Our target is a DUF3617 family protein from Comamonas: MERQMKTGIRPAPAILVYLSVLSCVSPAKAQSENPFIGKWTATWENKDGRSLQANVVITEAGGTWQTLAQRKLDPCVGKEAQLEIKSVSPKEMRFTARHSEALMGCKDTNIKMQMQPDGTVTGSRGQDEMRFTKN

We start from this 79-residue minibinder: GVEEIFEEFLEYIKREAGPETAMRIRNILPELIVELAKRDPEEVLEEFDDIFYDEGISRRRRRRLRRRVRRFVEALLAA

A model of the two together, with the target as the first chain:
């Protein structure tokens, strides 16, 4: 009698299902849509008050950053760089523009985007305060 | 010659601003002489200052660096 409980009833199905479900459920942060996905123009001022712009593309996997200004001696300006997403929340996104991968000698930059209560998107890169306008 | 002027300048930048900044400056050198022939030297000095600013160098240190860049540019123009 009895010991047949040995096979199908108790252990394997429930345990396997339980373990599979637990293993498949990662922290849910990845479930949230990224509200910053899209194409943006970043605008800021240089140390002399002159307006500068960048084309920014944000996708689920990353995107690109390209500062507009082709007549600079510095070839780090104007090259398109891949961006690496560091964190995303409903009101804030942090990413790195990988300029060093676009050209050796160029410096990677860390960017914060923040959605303001009035719906505008602002941000920063080091000391530079920026505004992001969706295209 | 021009090569010695470049090397002495890059060594100064590496010492005063670090190897990463020196590498970024090295990227400029291939076109620099041609650009100096076309542009106001003061505009060129300002572009060096923009790089130092982007690299996070303080205003005080940028003033010292700017003096050295001016000497470098003057040496290139005299060569």
């Amino acid at each position: 009698m009895e010991r047949q409980m040995k096979t199908g009833i108790r252990p394997a199905p429930a345990i396997l299902v339980y373990l599979s479900v637990l293993s498949c459920v990662s922290p849910a942060k990845a479930q949230s849509e990224n509200p910053f996905i899209g194409k943006w123009t970043a605008t800021w001022e240089n140390k002399d008050g002159r307006s500068l712009q960048a084309n920014v593309v944000i996708t689920e996997a990353g995107g690109t950053w390209q500062t507009l200004a082709q007549r600079k001696l510095d070839p780090c300006v104007g090259k398109e760089a891949q961006l690496e997403i560091k964190s995303v929340s409903p009101k804030e996104m942090r990413f790195t523009a990988r300029h060093s991968e676009a050209l050796m000698g160029c410096k990677d930059t860390n960017i914060k985007m923040q959605m303001q209560p009035d719906g505008t998107v602002t941000g920063s890169r080091g000391q530079d305060e920026m505004r992001f306008t969706k295209n | 010659g021009v090569e010695e002027i470049f090397e002495e300048f890059l060594e100064y930048i590496k010492r005063e601003a670090g190897p990463e900044t020196a590498m970024r400056i090295r990227n400029i050198l291939p076109e620099l002489i041609v650009e100096l022939a076309k542009r106001d030297p003061e505009e060129v000095l300002e572009e060096f200052d923009d790089i130092f600013y982007d690299e996070g160098i303080s205003r005080r240190r940028r003033r010292r660096l700017r003096r050295r860049v001016r000497r470098f540019v003057e040496a290139l123009l005299a060569a």

The site is mostly loops. The target offers hydrophobic Leu73 between charged Lys72 and Asp74, a stretch from Leu103 to Lys107, and Lys47 on another loop. Every structure and binding effect here is a model prediction, and none comes from experiment. All mutations are in the binder, and each candidate is made from, and compared with, the best design so far.

## Candidate 1: Arg24Leu

We begin in helix 2, where Arg24 forms a salt bridge with target Asp74 and rests against Cys106's fellow cysteine, target Cys76. We make it leucine. The predicted outcome is a large decline in binding, with no reliable placement on the target. Leucine cannot pair with aspartate, which probably explains the loss.

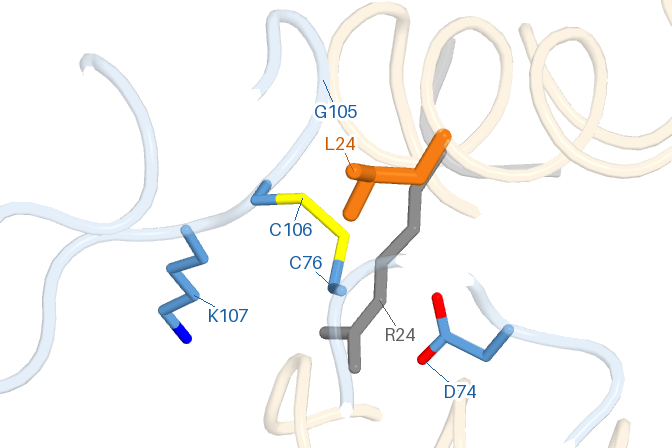
Arg24Leu is overlaid on the earlier pose, with the old side chain gray, the new one orange, and target residues including Asp74 and Cys76 blue. In every panel, a dashed line is a polar contact in that particular model; the discussion ignores those that don't recur across predictions.

## Candidate 2: Ile51Leu

Ile51, in helix 4, lies against target Asp74. With leucine here, the modelled complex is tighter, and we carry the mutation forward. Leu51 keeps that contact, binder Ile28 now reaches target Asp74 too, and binder Glu55 gains a backbone hydrogen bond with target Lys107. Moving the side chain's branch point may let its neighbours settle closer.

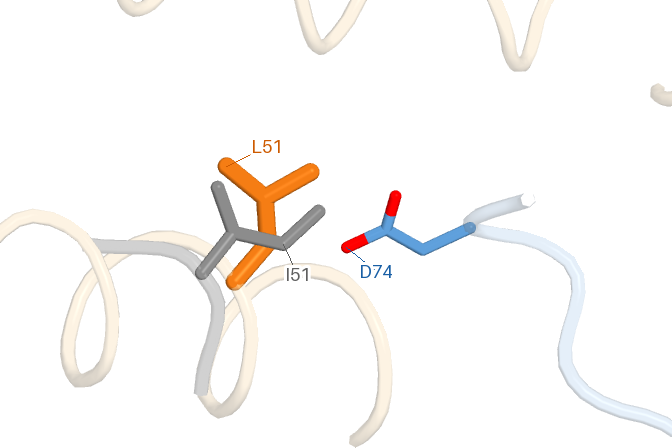
Ile51Leu is shown beside target Asp74.

## Candidate 3: Asp50Ala and Asp54Phe

In helix 4, Asp50 pairs with target Lys47 and Lys72, though it sits near target Asp48, and Asp54 lies near the like charge of target Asp74. Once both are replaced, binding is expected to fall sharply. No convincing complex emerges. Losing the salt bridges may outweigh any relief from repulsion, but we cannot separate the mutations.

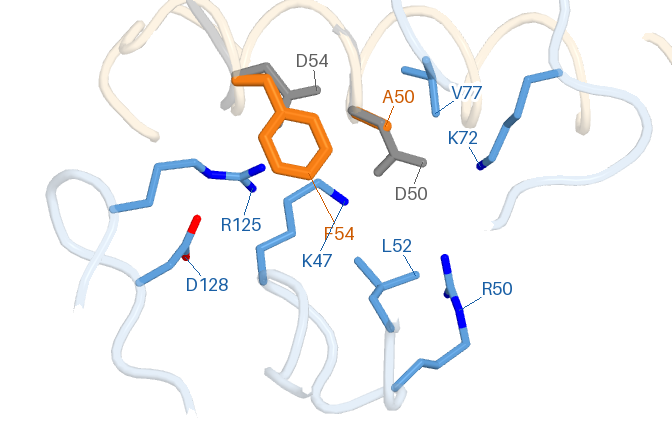
Asp50Ala and Asp54Phe are overlaid on the earlier pose near target Lys47, Lys72 and Val77.

## Candidate 4: Tyr53Phe

Tyr53, also in helix 4, leans on target Lys47. Removing its hydroxyl is predicted to make the binder far less potent, and its placement becomes uncertain. Since the ring remains, we can infer a polar role for the hydroxyl.

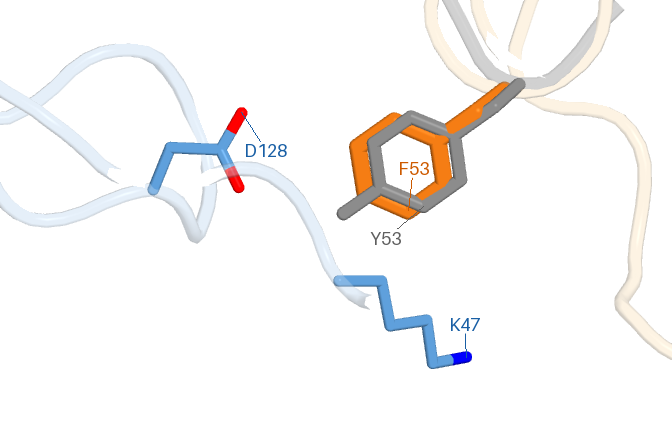
Tyr53Phe is shown with target Lys47 and Asp128.

## Candidate 5: Leu32Phe

Leu32, in helix 3, only grazes target Leu73. With phenylalanine, the computed interaction is badly undermined and has no dependable geometry. So faint a contact hardly explains this, though the ring may be too bulky to fit.

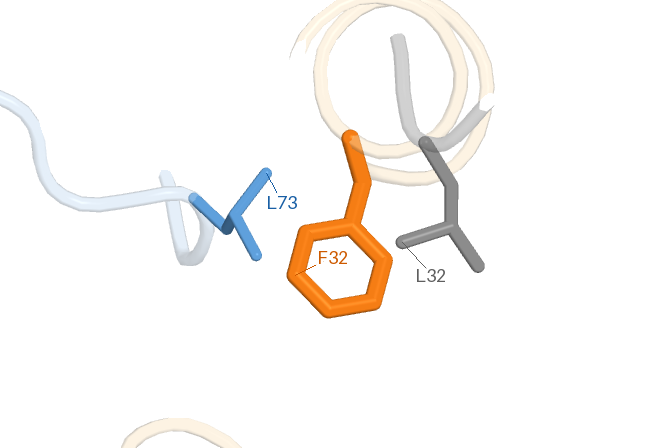
Leu32Phe is overlaid on the earlier pose beside target Leu73.

## Candidate 6: Asn27Gln and Leu51Ile

Asn27, in helix 2, touches target Pro75 and Leu103 and hydrogen-bonds to the backbone of target Met104. We lengthen it and return Leu51, against target Asp74, to isoleucine. From what the model says, the pair likely diminishes binding. Gln27 loses only the contact with target Leu103, and binder Ile28 leaves target Asp74. Undoing our earlier gain could account for some or all of the decline.

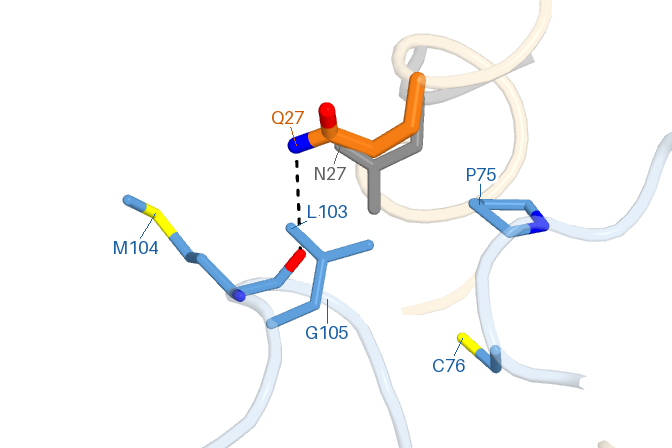
Asn27Gln is shown with target Pro75, Leu103 and Met104.

## Candidate 7: Leu51Tyr and Arg62Trp

Leu51 meets target Asp74, while Arg62, in helix 5, just brushes target Lys47. We make both aromatic. The predicted outcome is a steep decline, without a clear binding mode. Crowding at position 51 is plausible, but either mutation could be responsible.

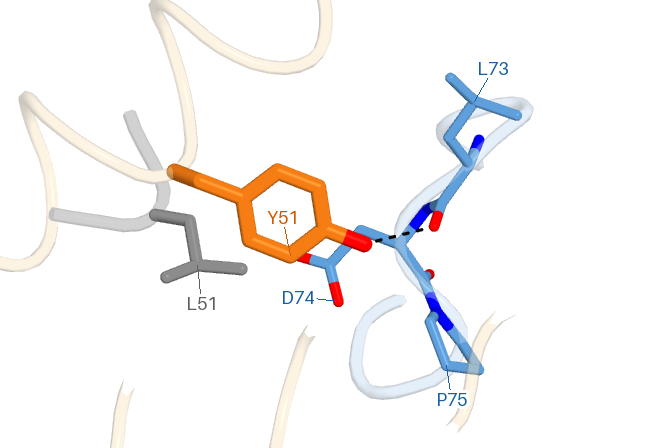
Leu51Tyr is shown with target Leu73, Asp74 and Pro75.

## Candidate 8: Asp49Thr

Asp49, in helix 4, lies against target Lys47 and forms a salt bridge with it. The complex bearing threonine is predicted to be much looser, and its arrangement is unresolved. That lysine apparently needs this negative charge, even with other acids nearby.

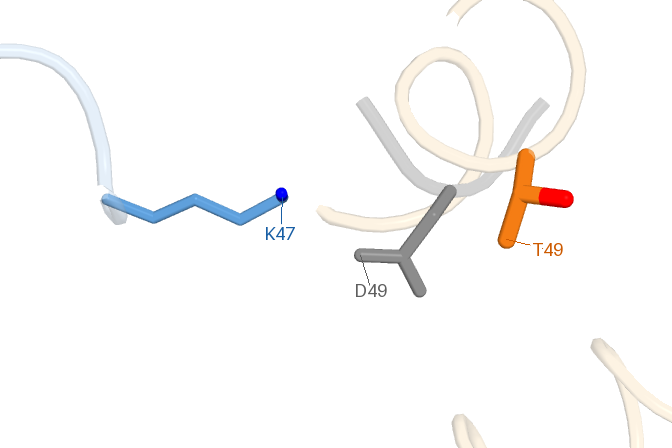
Asp49Thr is overlaid on the earlier pose beside target Lys47.

## Candidate 9: Asn27Asp

We return to Asn27, which contacts target Pro75, Leu103 and the Met104 backbone. Once it becomes aspartate, binding is expected to drop greatly. Asp27 holds no lasting contact, and binder Met23, Arg24 and Ile28 also lose some packing, although Arg24 picks up target Gly105. The shape is nearly unchanged, so the likely cause is trading a hydrogen-bond donor for a negative charge.

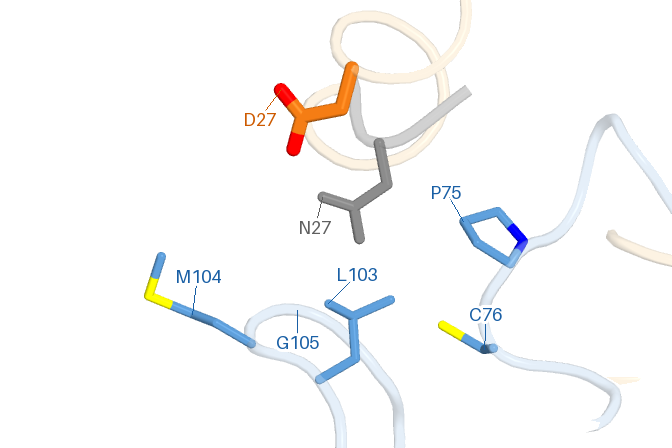
Asn27Asp is shown with target Pro75, Leu103 and Met104.

## Candidate 10: Glu55Tyr

Glu55, in helix 4, has a backbone hydrogen bond with target Lys107. Tyrosine renders the modelled binder much less potent, leaving it without a settled position. A backbone bond need not depend on the side chain, so added bulk or lost charge near the lysine may be the problem.

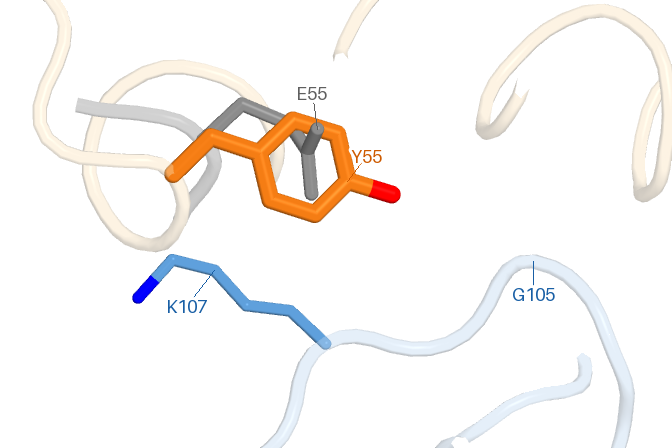
Glu55Tyr is shown with target Gly105 and Lys107.

## Candidate 11: Ile28Glu and Glu47Arg

Ile28, in a binder loop, covers target Leu73 and Asp74. Binder Glu47, in helix 4, touches target Lys72 and Leu73 and hydrogen-bonds to the latter's backbone. With both mutations, the predicted interaction is severely weakened, and no trustworthy arrangement appears. Each puts a charge near a like charge on the target, so either could repel it.

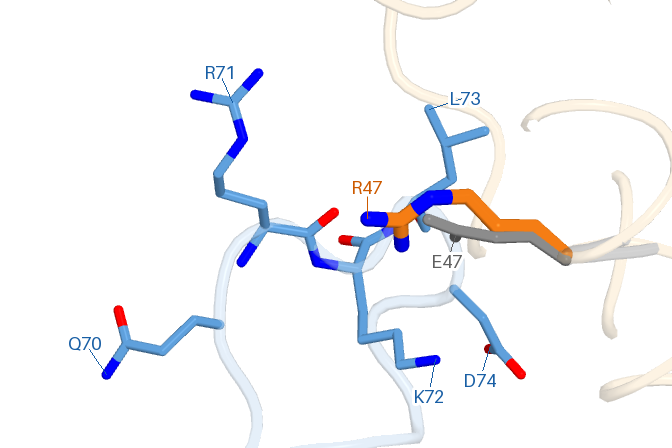
Glu47Arg is overlaid on the earlier pose near target Arg71, Lys72 and Leu73.

## Candidate 12: Ile28Tyr

Now we change Ile28 alone, over target Leu73 and Asp74. According to the model, tyrosine greatly diminishes binding, and the binder cannot be placed reliably. A rigid ring with a polar tip may fit poorly here.

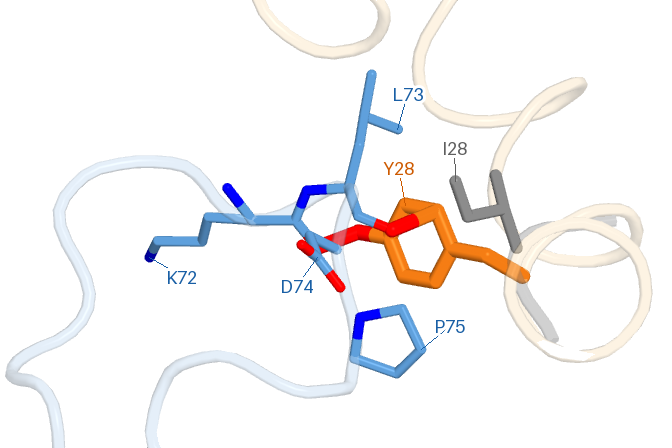
Ile28Tyr is shown with target Leu73, Asp74 and Pro75.

## Candidate 13: Glu3Arg and Ile33Leu

Neither Glu3, in helix 1, nor Ile33, in helix 3, consistently touches the target. We change both, and the predicted outcome is about the same binding. The new residues also stay off the interface, which is presumably why. We keep neither.

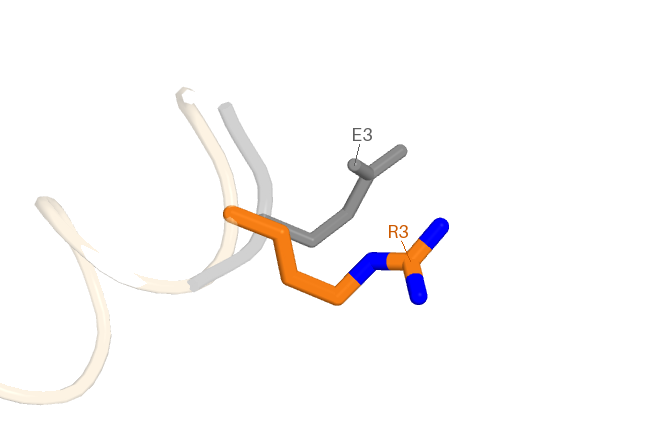
Glu3Arg is shown with no target residue close enough to draw.

## Candidate 14: Glu46Val and Asp54Thr

In helix 4, Glu46 pairs with target Lys47 near target Asp48, and Asp54 sits near target Asp74. With both acids replaced, the modelled complex is far looser and poorly defined. The lost salt bridge is a reasonable suspect, although position 54 may contribute.

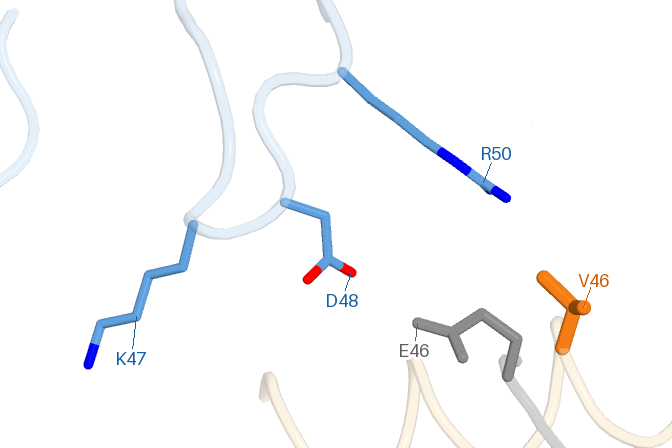
Glu46Val is shown with target Lys47, Asp48 and Arg50.

## Candidate 15: Arg24Tyr

We revisit Arg24, the partner of target Asp74 and Cys76. Once tyrosine takes its place, binding is expected to decrease sharply, with no clear bound position. As with leucine, bulk seems unable to replace the positive charge.

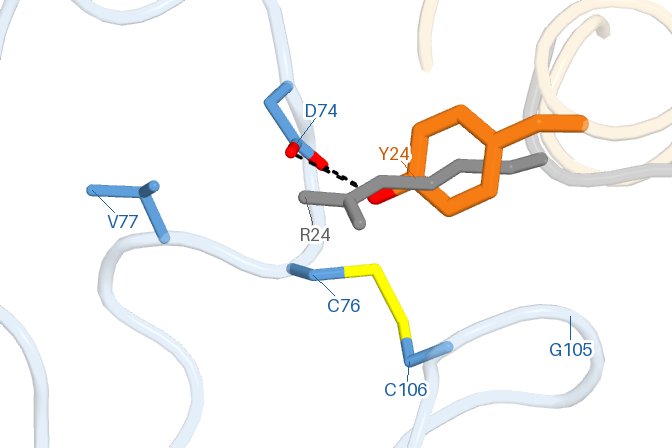
Arg24Tyr is shown with target Asp74, Cys76 and Val77.

## Candidate 16: Glu20Gln

Glu20, in helix 2, only skims target Gly105. Glutamine is predicted to render the binder more potent, so it joins Leu51 in the best design so far. Gln20 hydrogen-bonds to that glycine's backbone, and binder Asp54 is no longer close to target Asp74. An amide can donate a hydrogen bond where a carboxylate cannot, which probably explains the gain.

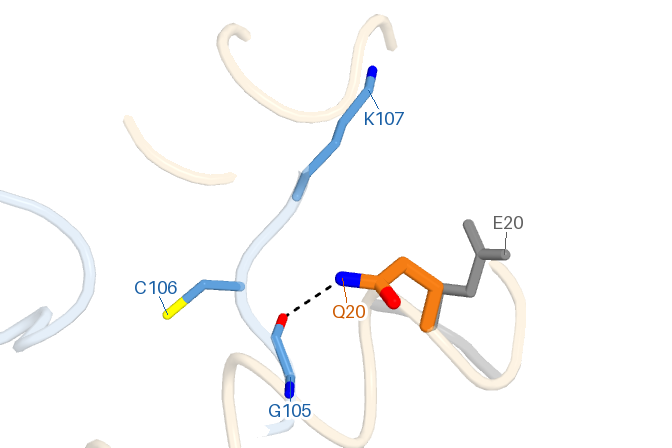
Glu20Gln is shown with target Gly105, Cys106 and Lys107.

## Candidate 17: Gln20Val and Leu51His

Gln20 now bonds to target Gly105, while Leu51 lightly touches target Asp74. With valine and histidine, the computed interaction is heavily undermined, and the docking is uncertain. Valine's side chain cannot hydrogen-bond, and histidine puts a polar ring in an aliphatic spot. Either may matter.

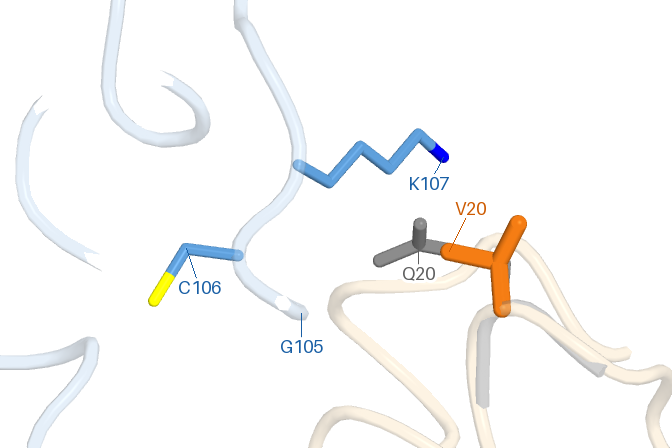
Gln20Val is overlaid on the earlier pose near target Gly105, Cys106 and Lys107.

## Candidate 18: Ile28Met and Leu29Glu

In the binder's loop, Ile28 rests on target Leu73 and Asp74, while Leu29 has no persistent target contact. From what the model says, this pair likely enhances binding, and we keep both. Met28 retains both contacts, and Glu29 stays off the target. Binder Gln20, Ile33 and Leu36 gain packing against target Lys107, Leu73 and Lys72 respectively, while binder Glu35 leaves target Leu73 and binder Arg39 loses its hydrogen bond and like-charge approach to target Arg71. Flexible methionine may permit this adjustment, but we cannot credit either mutation alone.

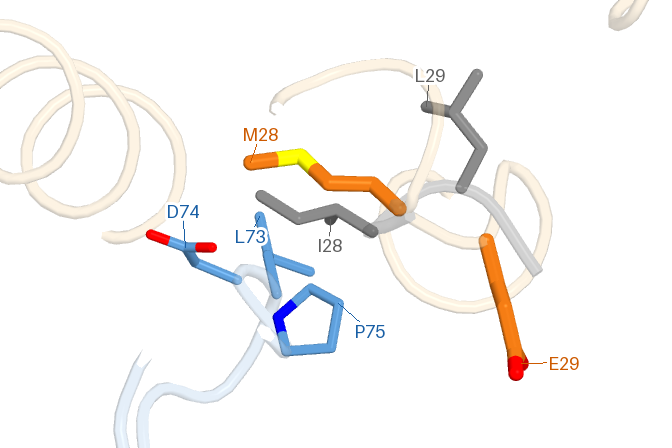
Ile28Met and Leu29Glu are shown with target Leu73, Asp74 and Pro75.

## What this target wants

The best design overall carries Glu20Gln, Ile28Met, Leu29Glu and Ile51Leu, and is predicted to bind far better than the start: GVEEIFEEFLEYIKREAGPQTAMRIRNMEPELIVELAKRDPEEVLEEFDDLFYDEGISRRRRRRLRRRVRRFVEALLAA

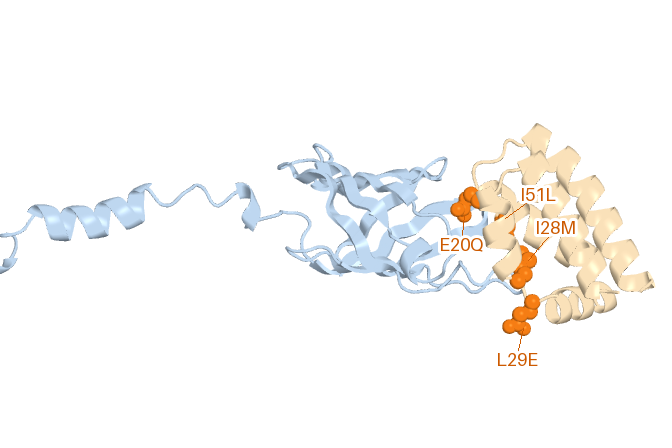
The final complex shows the target in pale blue and the binder in pale orange, with side chains that differ from the start as orange spheres.

So what do the predictions favor? On binder helix 2, they favor arginine at 24 for target Asp74, and neutral amides, Gln20 and Asn27, for the target backbone at Gly105 and Met104. Around target Leu73 and Asp74, they favor nonaromatic hydrophobic side chains, such as binder Met28 and Leu51. On helix 4, they favor keeping the acids at 46, 49 and 50 around target Lys47, with the clearest evidence for Asp49, along with Glu47 against the target's Leu73 loop and Glu55 beside target Lys107. Binder Tyr53 should keep its hydroxyl, and in the final model this residue hydrogen-bonds to target Asp128.

The predictions argue against removing those salt bridges, putting a negative charge at binder position 27, or adding aromatic rings at 24, 28, 32, 55 and possibly 51. The predicted gains come with little change in side-chain size, but even a small mutation can be costly when it removes a polar group the interface uses.